The binder covered a compact patch on a bacterial HAD hydrolase-like protein: a largely nonpolar helical face and, beside it, a loop bearing a proline and two lysines. All structures and binding outcomes described here were predicted from modelled complexes, and none was measured.

Target sequence: MTVSHVSISSEDVLNPKIQAIFFDLGDTLVRPPRTWLPGAKAALAALKAKGFRIGIISNTTGLANRAAILSLLPIDFDITVFEAALVLFSSEVGIEKPKKGIFEKAVAATTGAAAKCLYCSENPVETLAAQAVGMRSLRIVTGSDDLTRLDTYITQSL

Starting design, a 93-residue minibinder: SREREREREEANRDVVNAINAVSALAGELGRRGAKNMTPEEREEAFRQFERLLAGLSQEQKALVLSVVAIRAIKADDKGYDVAEFIVEFILRL

A model of the two together, with the target as the first chain:
């Protein structure tokens, strides 16, 4: 019997456990000006406490350096919550979402098993692009309760 | 039961047929330049998608459209424009 919001099927039974979770920033975790979206900080803390590797995939083209990037984020944004090797800024990588290449680089920064990687974003084209490289994805509806349920959903359903 | 298996097989066949038909239309839109359509051309394309998806459940439509969008992205760097069009259609459902 399936206990997830996705009914148990032959495909779902064989999916490996998620080990790494990548987040979009804008309209997923934060919004201008420099504000956390509801549930974002708690979700990151809960997932990290459960042993997930946590990363970022963010379009930052045109920003000179990380100080410039951080100046657009909440004052209490702590980049060390994320695993350094899994932080992908397009200005550093040279590839922007939704191009497949940045998602491929994200997977390569883990064990290389795309099916163990989850991408969370409000942007539907980006979630489809992540799936195109073999990642799993979740669409986060900006301003909804999606983030408050995220750690439970991931651990019980994925 | 045999009836439940037949129903599953029939539903799977309907989804596969829709994937093939919608993929063909998506390919045509990609070749024409999905970003370059006039508003009238866009509405006609939406109507064509609607016709090809007629009779499918909302869950089946979402599956078909997601598969086609993913295939477009896999096939070509310009496939993102087609995927963006498909997402716009999904949001209308």
């Amino acid at each position: 019997m399936t206990v997830s919001h996705v009914s148990i099927s032959s495909e779902d039974v064989l999916n490996p456990k998620i080990q790494a979770i990548f987040f979009d920033l804008g309209d997923t975790l934060v919004r201008p000006p420099r504000t956390w979206l509801p549930g974002a900080k708690a979700a990151l803390a809960a997932l990290k406490a459960k042993g997930f590797r946590i990363g970022i995939i963010s379009n930052t083209t045109g920003l000179a350096n990380r100080a410039a990037i951080l100046s657009l984020l909440p004052i209490d944004f702590d980049i060390t919550v994320f695993e350094a090797a899994l932080v992908l800024f397009s200005s550093e990588v040279g590839i922007e979402k939704p191009k497949k290449g940045i998602f491929e680089k994200a997977v390569a920064a883990t064990t290389g098993a795309a099916a163990k990687c989850l991408y969370c974003s409000e942007n539907p084209v980006e979630t489809l692009a992540a799936q195109a490289v073999g990642m799993r994805s979740l669409r986060i509806v900006t301003g909804s309760d999606d983030l408050t349920r995220l750690d439970t959903y991931i651990t019980q359903s994925l | 039961s045999r009836e439940r298996e037949r129903e599953r097989e029939e539903a799977n066949r309907d989804v596969v047929n829709a994937i093939n038909a919608v993929s063909a239309l998506a390919g045509e839109l990609g070749r024409r330049g999905a970003k370059n359509m006039t508003p009238e051309e866009r509405e006609e394309a939406f109507r064509q998608f609607e016709r090809l998806l007629a009779g499918l459940s909302q869950e089946q439509k979402a599956l078909v459209l997601s598969v086609v969008a993913i295939r477009a992205i896999k096939a070509d760097d310009k496939g993102y424009d087609v995927a963006e069009f498909i997402v716009e259609f999904i949001l209308r459902l």

The binder's third helix set Ile70, Ile73 and Lys74 against target Leu128, Ala129, Gln131, Ala132 and the loop's Lys100. Its fourth helix placed Tyr80 against target Pro98 and Lys99, while Glu84 and Val87 together covered target Pro124 and Val125. Each variant was made from, and compared with, the best design so far, called the working design.

## Variant 1: Y80E

Y80E put glutamate in place of binder Tyr80, which rested on target Pro98 and Lys99 and hydrogen-bonded to the backbone of Lys100. In the predictions, the mutation appeared to compromise binding. Glu80 still touched Pro98 and Lys99 and formed a salt bridge with the latter, but the hydrogen bond disappeared and the binder shifted. A charge pair competing with water probably repaid too little of that loss.

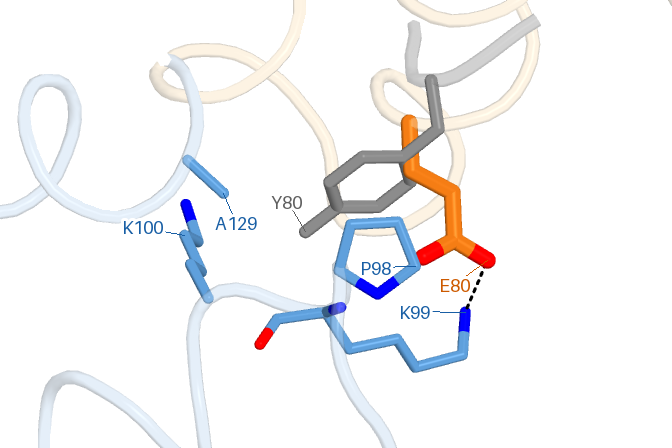
Y80E near target Pro98, Lys99 and Lys100, with the old side chain gray, the new one orange and target residues blue. These views use one predicted model apiece and draw its polar contacts as dashes; a bond that most other predictions lack is treated as absent in the text.

## Variant 2: I73M/Y80F

This pair removed the hydroxyl from binder Tyr80, beside the target loop, and put methionine at Ile73, which touched target Lys100, Leu128, Ala129 and Ala132. Predicted affinity fell sharply. The binder could not be placed reliably, and this variant alone could not divide the blame between its mutations.

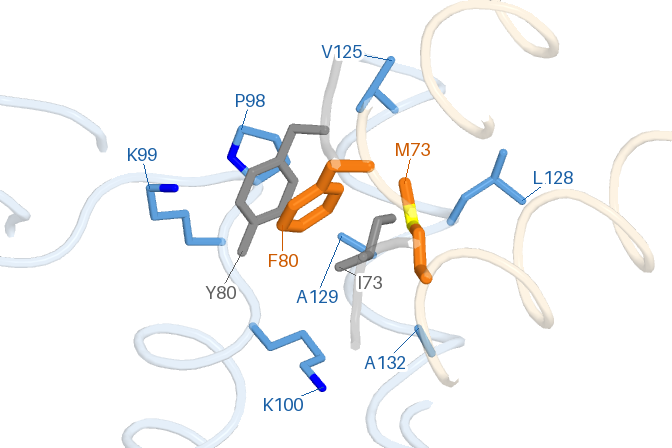
I73M/Y80F with target Pro98, Lys99, Lys100, Leu128, Ala129 and Ala132.

## Variant 3: I73R

I73R introduced arginine where binder Ile73 lay between the target helix and Lys100, making a backbone hydrogen bond to that lysine. The model estimated that I73R greatly diminished binding. No dependable complex emerged, but a long, positive side chain would plausibly be unwelcome between nonpolar residues and another positive charge.

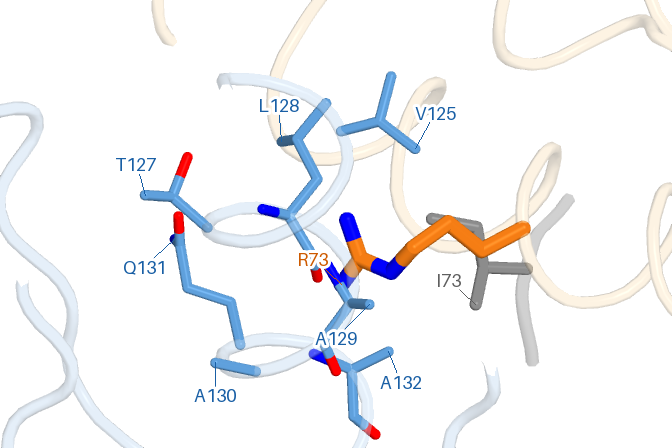
I73R laid onto the working design's pose, with target Leu128, Ala129 and Ala132.

## Variant 4: I70L

I70L swapped binder Ile70, which contacted target Leu128, Gln131 and Ala132, for its isomer leucine. Carrying it, the binder was predicted to interact far more weakly than the working design. Its position on the target became uncertain. Leucine branches one carbon farther from the backbone than isoleucine, so this site seemed sensitive to shape even when size and hydrophobicity were preserved.

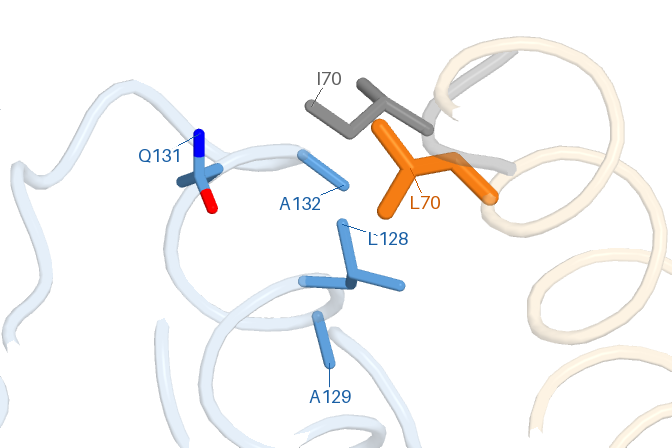
I70L beside target Leu128, Gln131 and Ala132.

## Variant 5: K74D

K74D reversed the charge of binder Lys74, which touched target Ala132 and made a backbone hydrogen bond to target Lys100. The binder bearing K74D fell far short of the working design in predicted binding. No trustworthy contacts could be read. Aspartate is short and a poor helix former, so it may have lost reach or unsettled the end of the third helix.

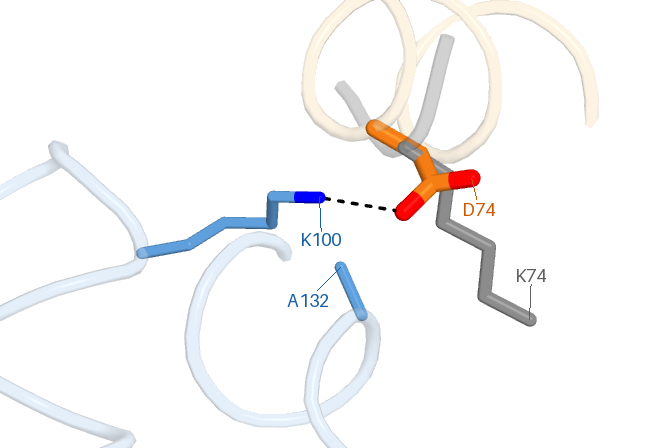
K74D with target Lys100 and Ala132.

## Variant 6: Y80W

Y80W enlarged the ring of binder Tyr80, which lay against target Pro98 and Lys99. As modelled, this appeared to compromise binding severely. The complex had no well-defined arrangement, perhaps because tryptophan's rigid double ring was too bulky to sit beside the loop.

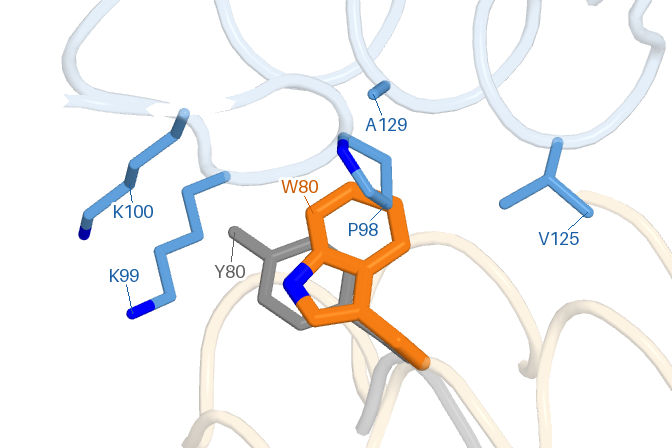
Y80W near target Pro98, Lys99, Lys100 and Val125.

## Variant 7: Y80F

Y80F removed only the hydroxyl of binder Tyr80, the residue hydrogen-bonded to the backbone of target Lys100. Computed affinity was down by a wide margin. The model settled on no clear placement, suggesting that a ring here was tolerated only while it supplied that bond. This mutation alone could have accounted for the loss in variant 2, leaving methionine's effect unknown.

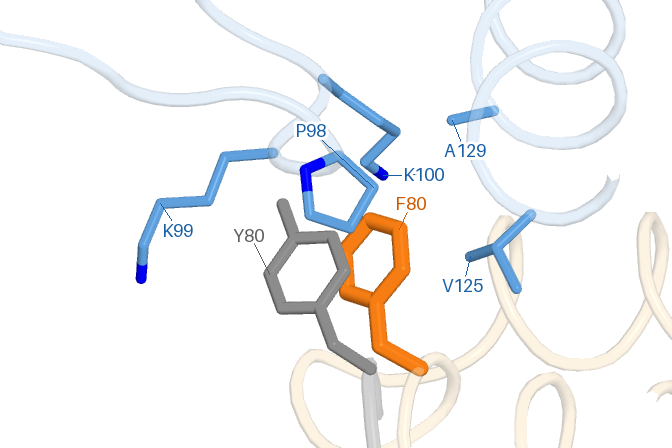
Y80F beside target Pro98, Lys99 and Lys100.

## Variant 8: E84F

E84F put phenylalanine where binder Glu84 leaned on target Val125. The model estimated a large loss of binding. It offered no reliable geometry to explain why. Although a nonpolar neighbour might seem to invite a ring, the extra bulk may have kept the surfaces apart.

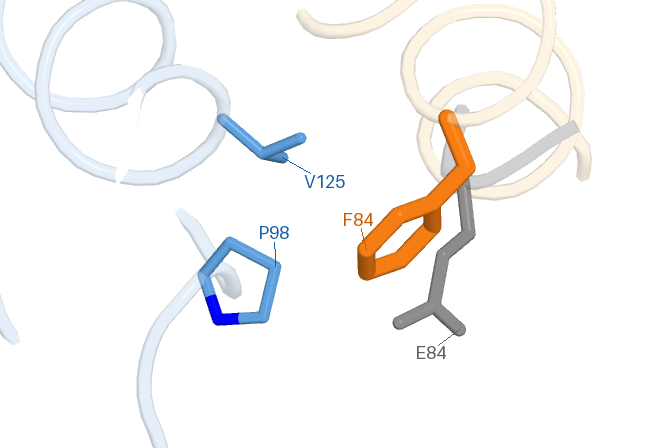
E84F with target Pro98 and Val125.

## Variant 9: I73P

I73P placed proline at binder Ile73, which touched target Lys100, Leu128, Ala129 and Ala132. With this mutation, the modelled interaction was much weaker than that of the working design. No convincing bound arrangement remained. Proline lacks the backbone amide hydrogen that helices rely on, so it probably distorted the third helix while also removing a central contact.

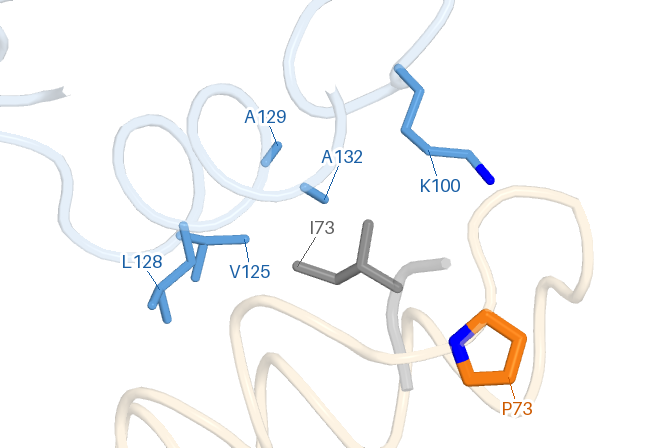
I73P laid onto the working design's pose, with target Lys100, Leu128, Ala129 and Ala132.

## Variant 10: A69G

A69G removed the methyl group of binder Ala69, which only grazed target Leu128. The binder bearing A69G was predicted to underperform the working design, which was still the starting sequence. Its placement was uncertain. So faint a contact explained little, and glycine's tendency to loosen helices seemed the likelier cause.

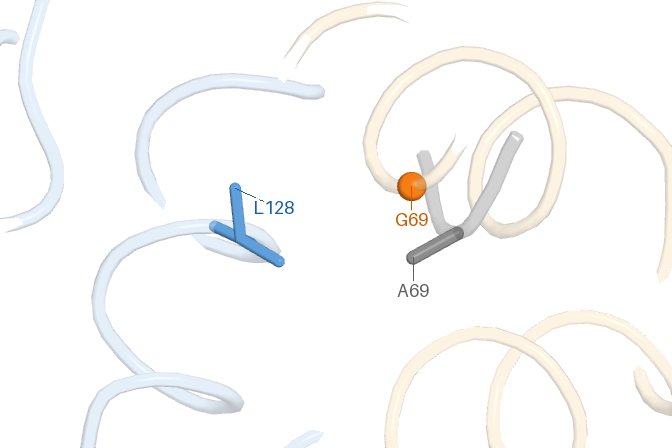
A69G next to target Leu128.

## Variant 11: Y80A

Y80A cut binder Tyr80 back to a methyl group, removing the side chain that met target Pro98, Lys99 and the backbone of Lys100. In the predictions, this appeared to boost binding greatly, and the variant became the working design.

The binder shifted, with Ala80 still touching Pro98 and Lys99. Binder Asp77 gained a contact with target Lys99, while binder Ile73 lost its backbone hydrogen bond to Lys100. Removing the ring probably let the fourth helix settle more comfortably against the loop. Glutamate had also removed the ring, but its length and charge may have cancelled the benefit.

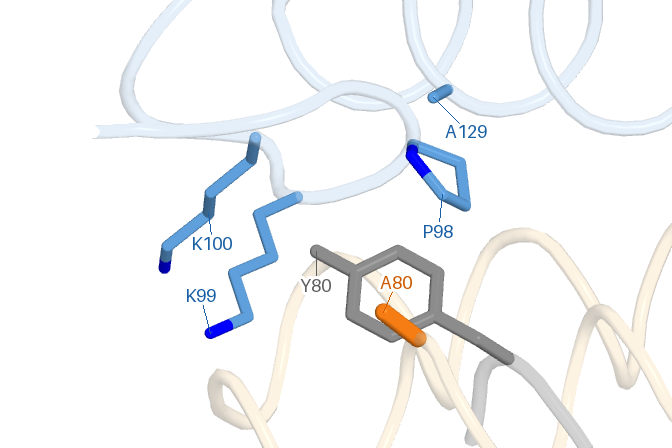
Y80A with target Pro98, Lys99 and Lys100.

## Variant 12: S66N

S66N put asparagine at binder Ser66, which just brushed target Leu128. Predicted affinity stayed about level, and the mutation was not carried forward. Asn66 made fuller contact with Leu128, but a polar amide against a hydrocarbon side chain presumably offered little.

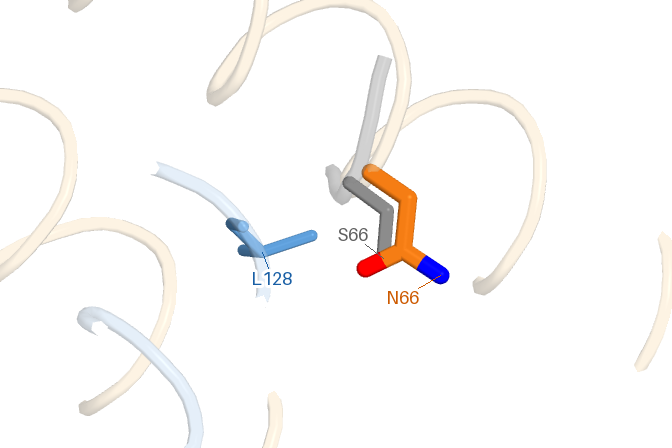
S66N beside target Leu128.

## Variant 13: A80V

A80V added two methyl groups to binder Ala80, which touched target Pro98 and Lys99. The model estimated that A80V boosted binding, and it joined the working design. Val80 contacted only Pro98, so the gain may have come from a snugger nonpolar fit against the proline ring.

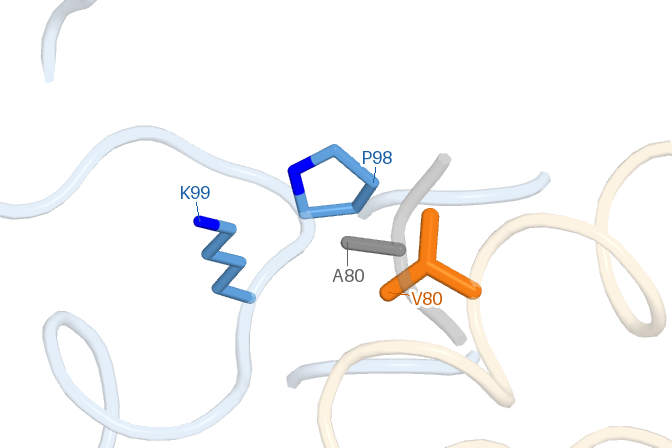
A80V with target Pro98 and Lys99.

## Variant 14: A62G/I70F

This variant put glycine at binder Ala62, which had no lasting contact with the target, and phenylalanine at Ile70, which met target Leu128, Gln131 and Ala132. Carrying both, the binder was expected to interact far more weakly than the working design. It could not be positioned with confidence. The ring may have crowded the target helix, or glycine may have loosened the binder's own, but neither mutation was tried alone.

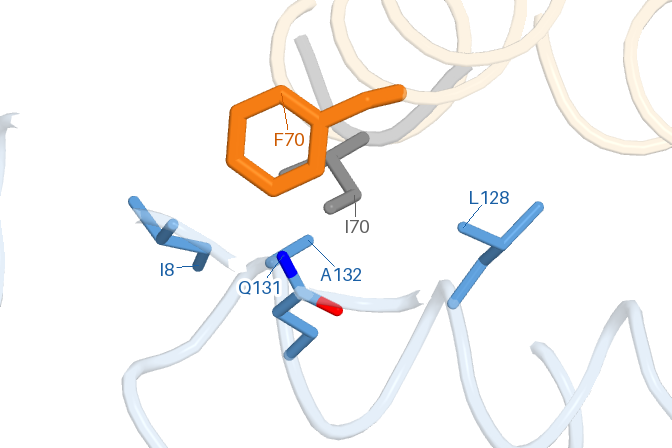
I70F with target Ile8, Leu128, Gln131 and Ala132.

## Variant 15: I70T

I70T gave binder Ile70, facing target Leu128, Gln131 and Ala132, a smaller side chain with a hydroxyl. The binder bearing I70T greatly underperformed the working design in predicted binding. Its contacts could not be established. Threonine branches at the beta carbon as isoleucine does, so a likely cost was burying a polar group against a mostly nonpolar surface.

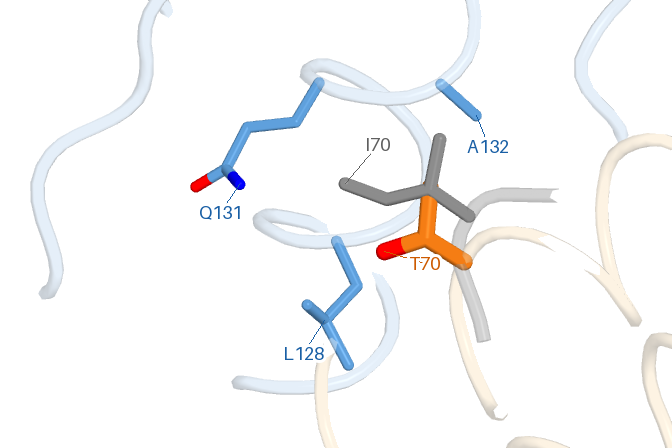
I70T beside target Leu128, Gln131 and Ala132.

## Variant 16: I70V/V80I

This pair removed a carbon from binder Ile70, against target Leu128, Gln131 and Ala132, and added one to binder Val80, against target Pro98. As modelled, I70V/V80I appeared to strengthen binding, and both mutations were kept.

Val70 retained its predecessor's partners, and Ile80 reached Lys99 as well as Pro98. Contacts with target Lys100 rearranged: binder Ile73 gained packing and a backbone hydrogen bond, binder Asp77 hydrogen-bonded to the lysine's backbone, and binder Lys74 lost its backbone bond. Together the mutations may have seated the binder better against the loop, though neither could be credited separately.

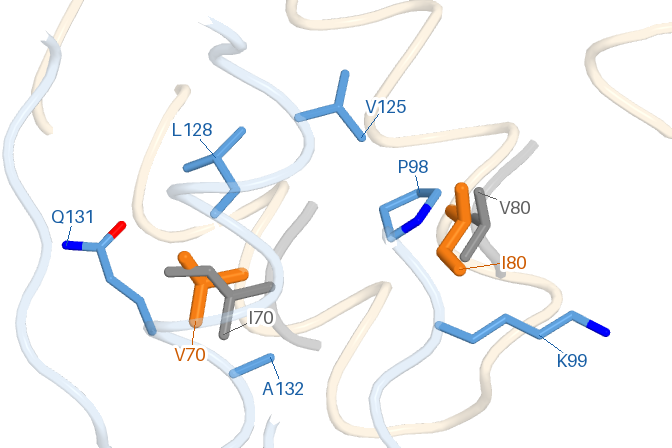
I70V/V80I with target Pro98, Lys99, Leu128, Gln131 and Ala132.

## What the predictions favored

Variant 16 was the best design overall. It differed from the start by I70V/Y80I and was predicted to bind far better, with a confidently modelled interface.

Final sequence: SREREREREEANRDVVNAINAVSALAGELGRRGAKNMTPEEREEAFRQFERLLAGLSQEQKALVLSVVAVRAIKADDKGIDVAEFIVEFILRL

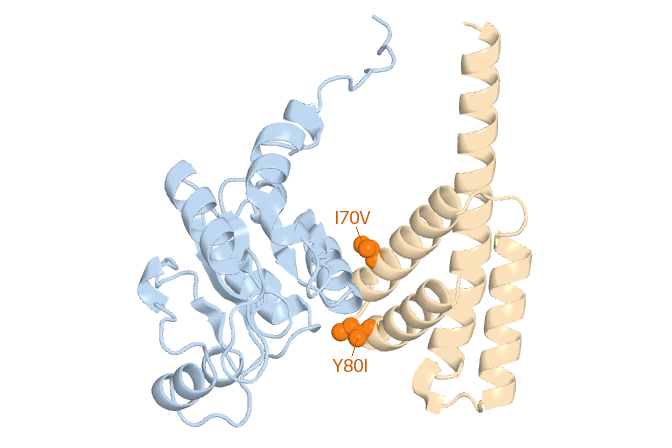
The final complex, with the target pale blue, the binder pale orange and the side chains changed by I70V/Y80I as orange spheres.

Against the target helix, the predictions favored nonpolar, beta-branched side chains. Binder position 70 accepted isoleucine or, alongside Ile80, valine, whereas leucine and threonine fared badly, as did phenylalanine paired with A62G. Binder Ile73 spanned the target's helix and loop, and tolerated neither arginine nor proline. Binder Ala69 on target Leu128, Glu84 on Val125, and Val87 on Pro124 and Val125 completed this face.

Against the target loop, the predictions favored an aliphatic residue at binder position 80, with valine ahead of alanine and isoleucine in the best design. Aromatic rings and glutamate did worse. Binder Asp77, never itself varied, supplied polar complementarity in the final model, touching target Lys99 and forming both a hydrogen bond and a salt bridge with Lys100. Elsewhere on the binder, the predictions argued against glycine at 69, aspartate at 74 and phenylalanine at 84.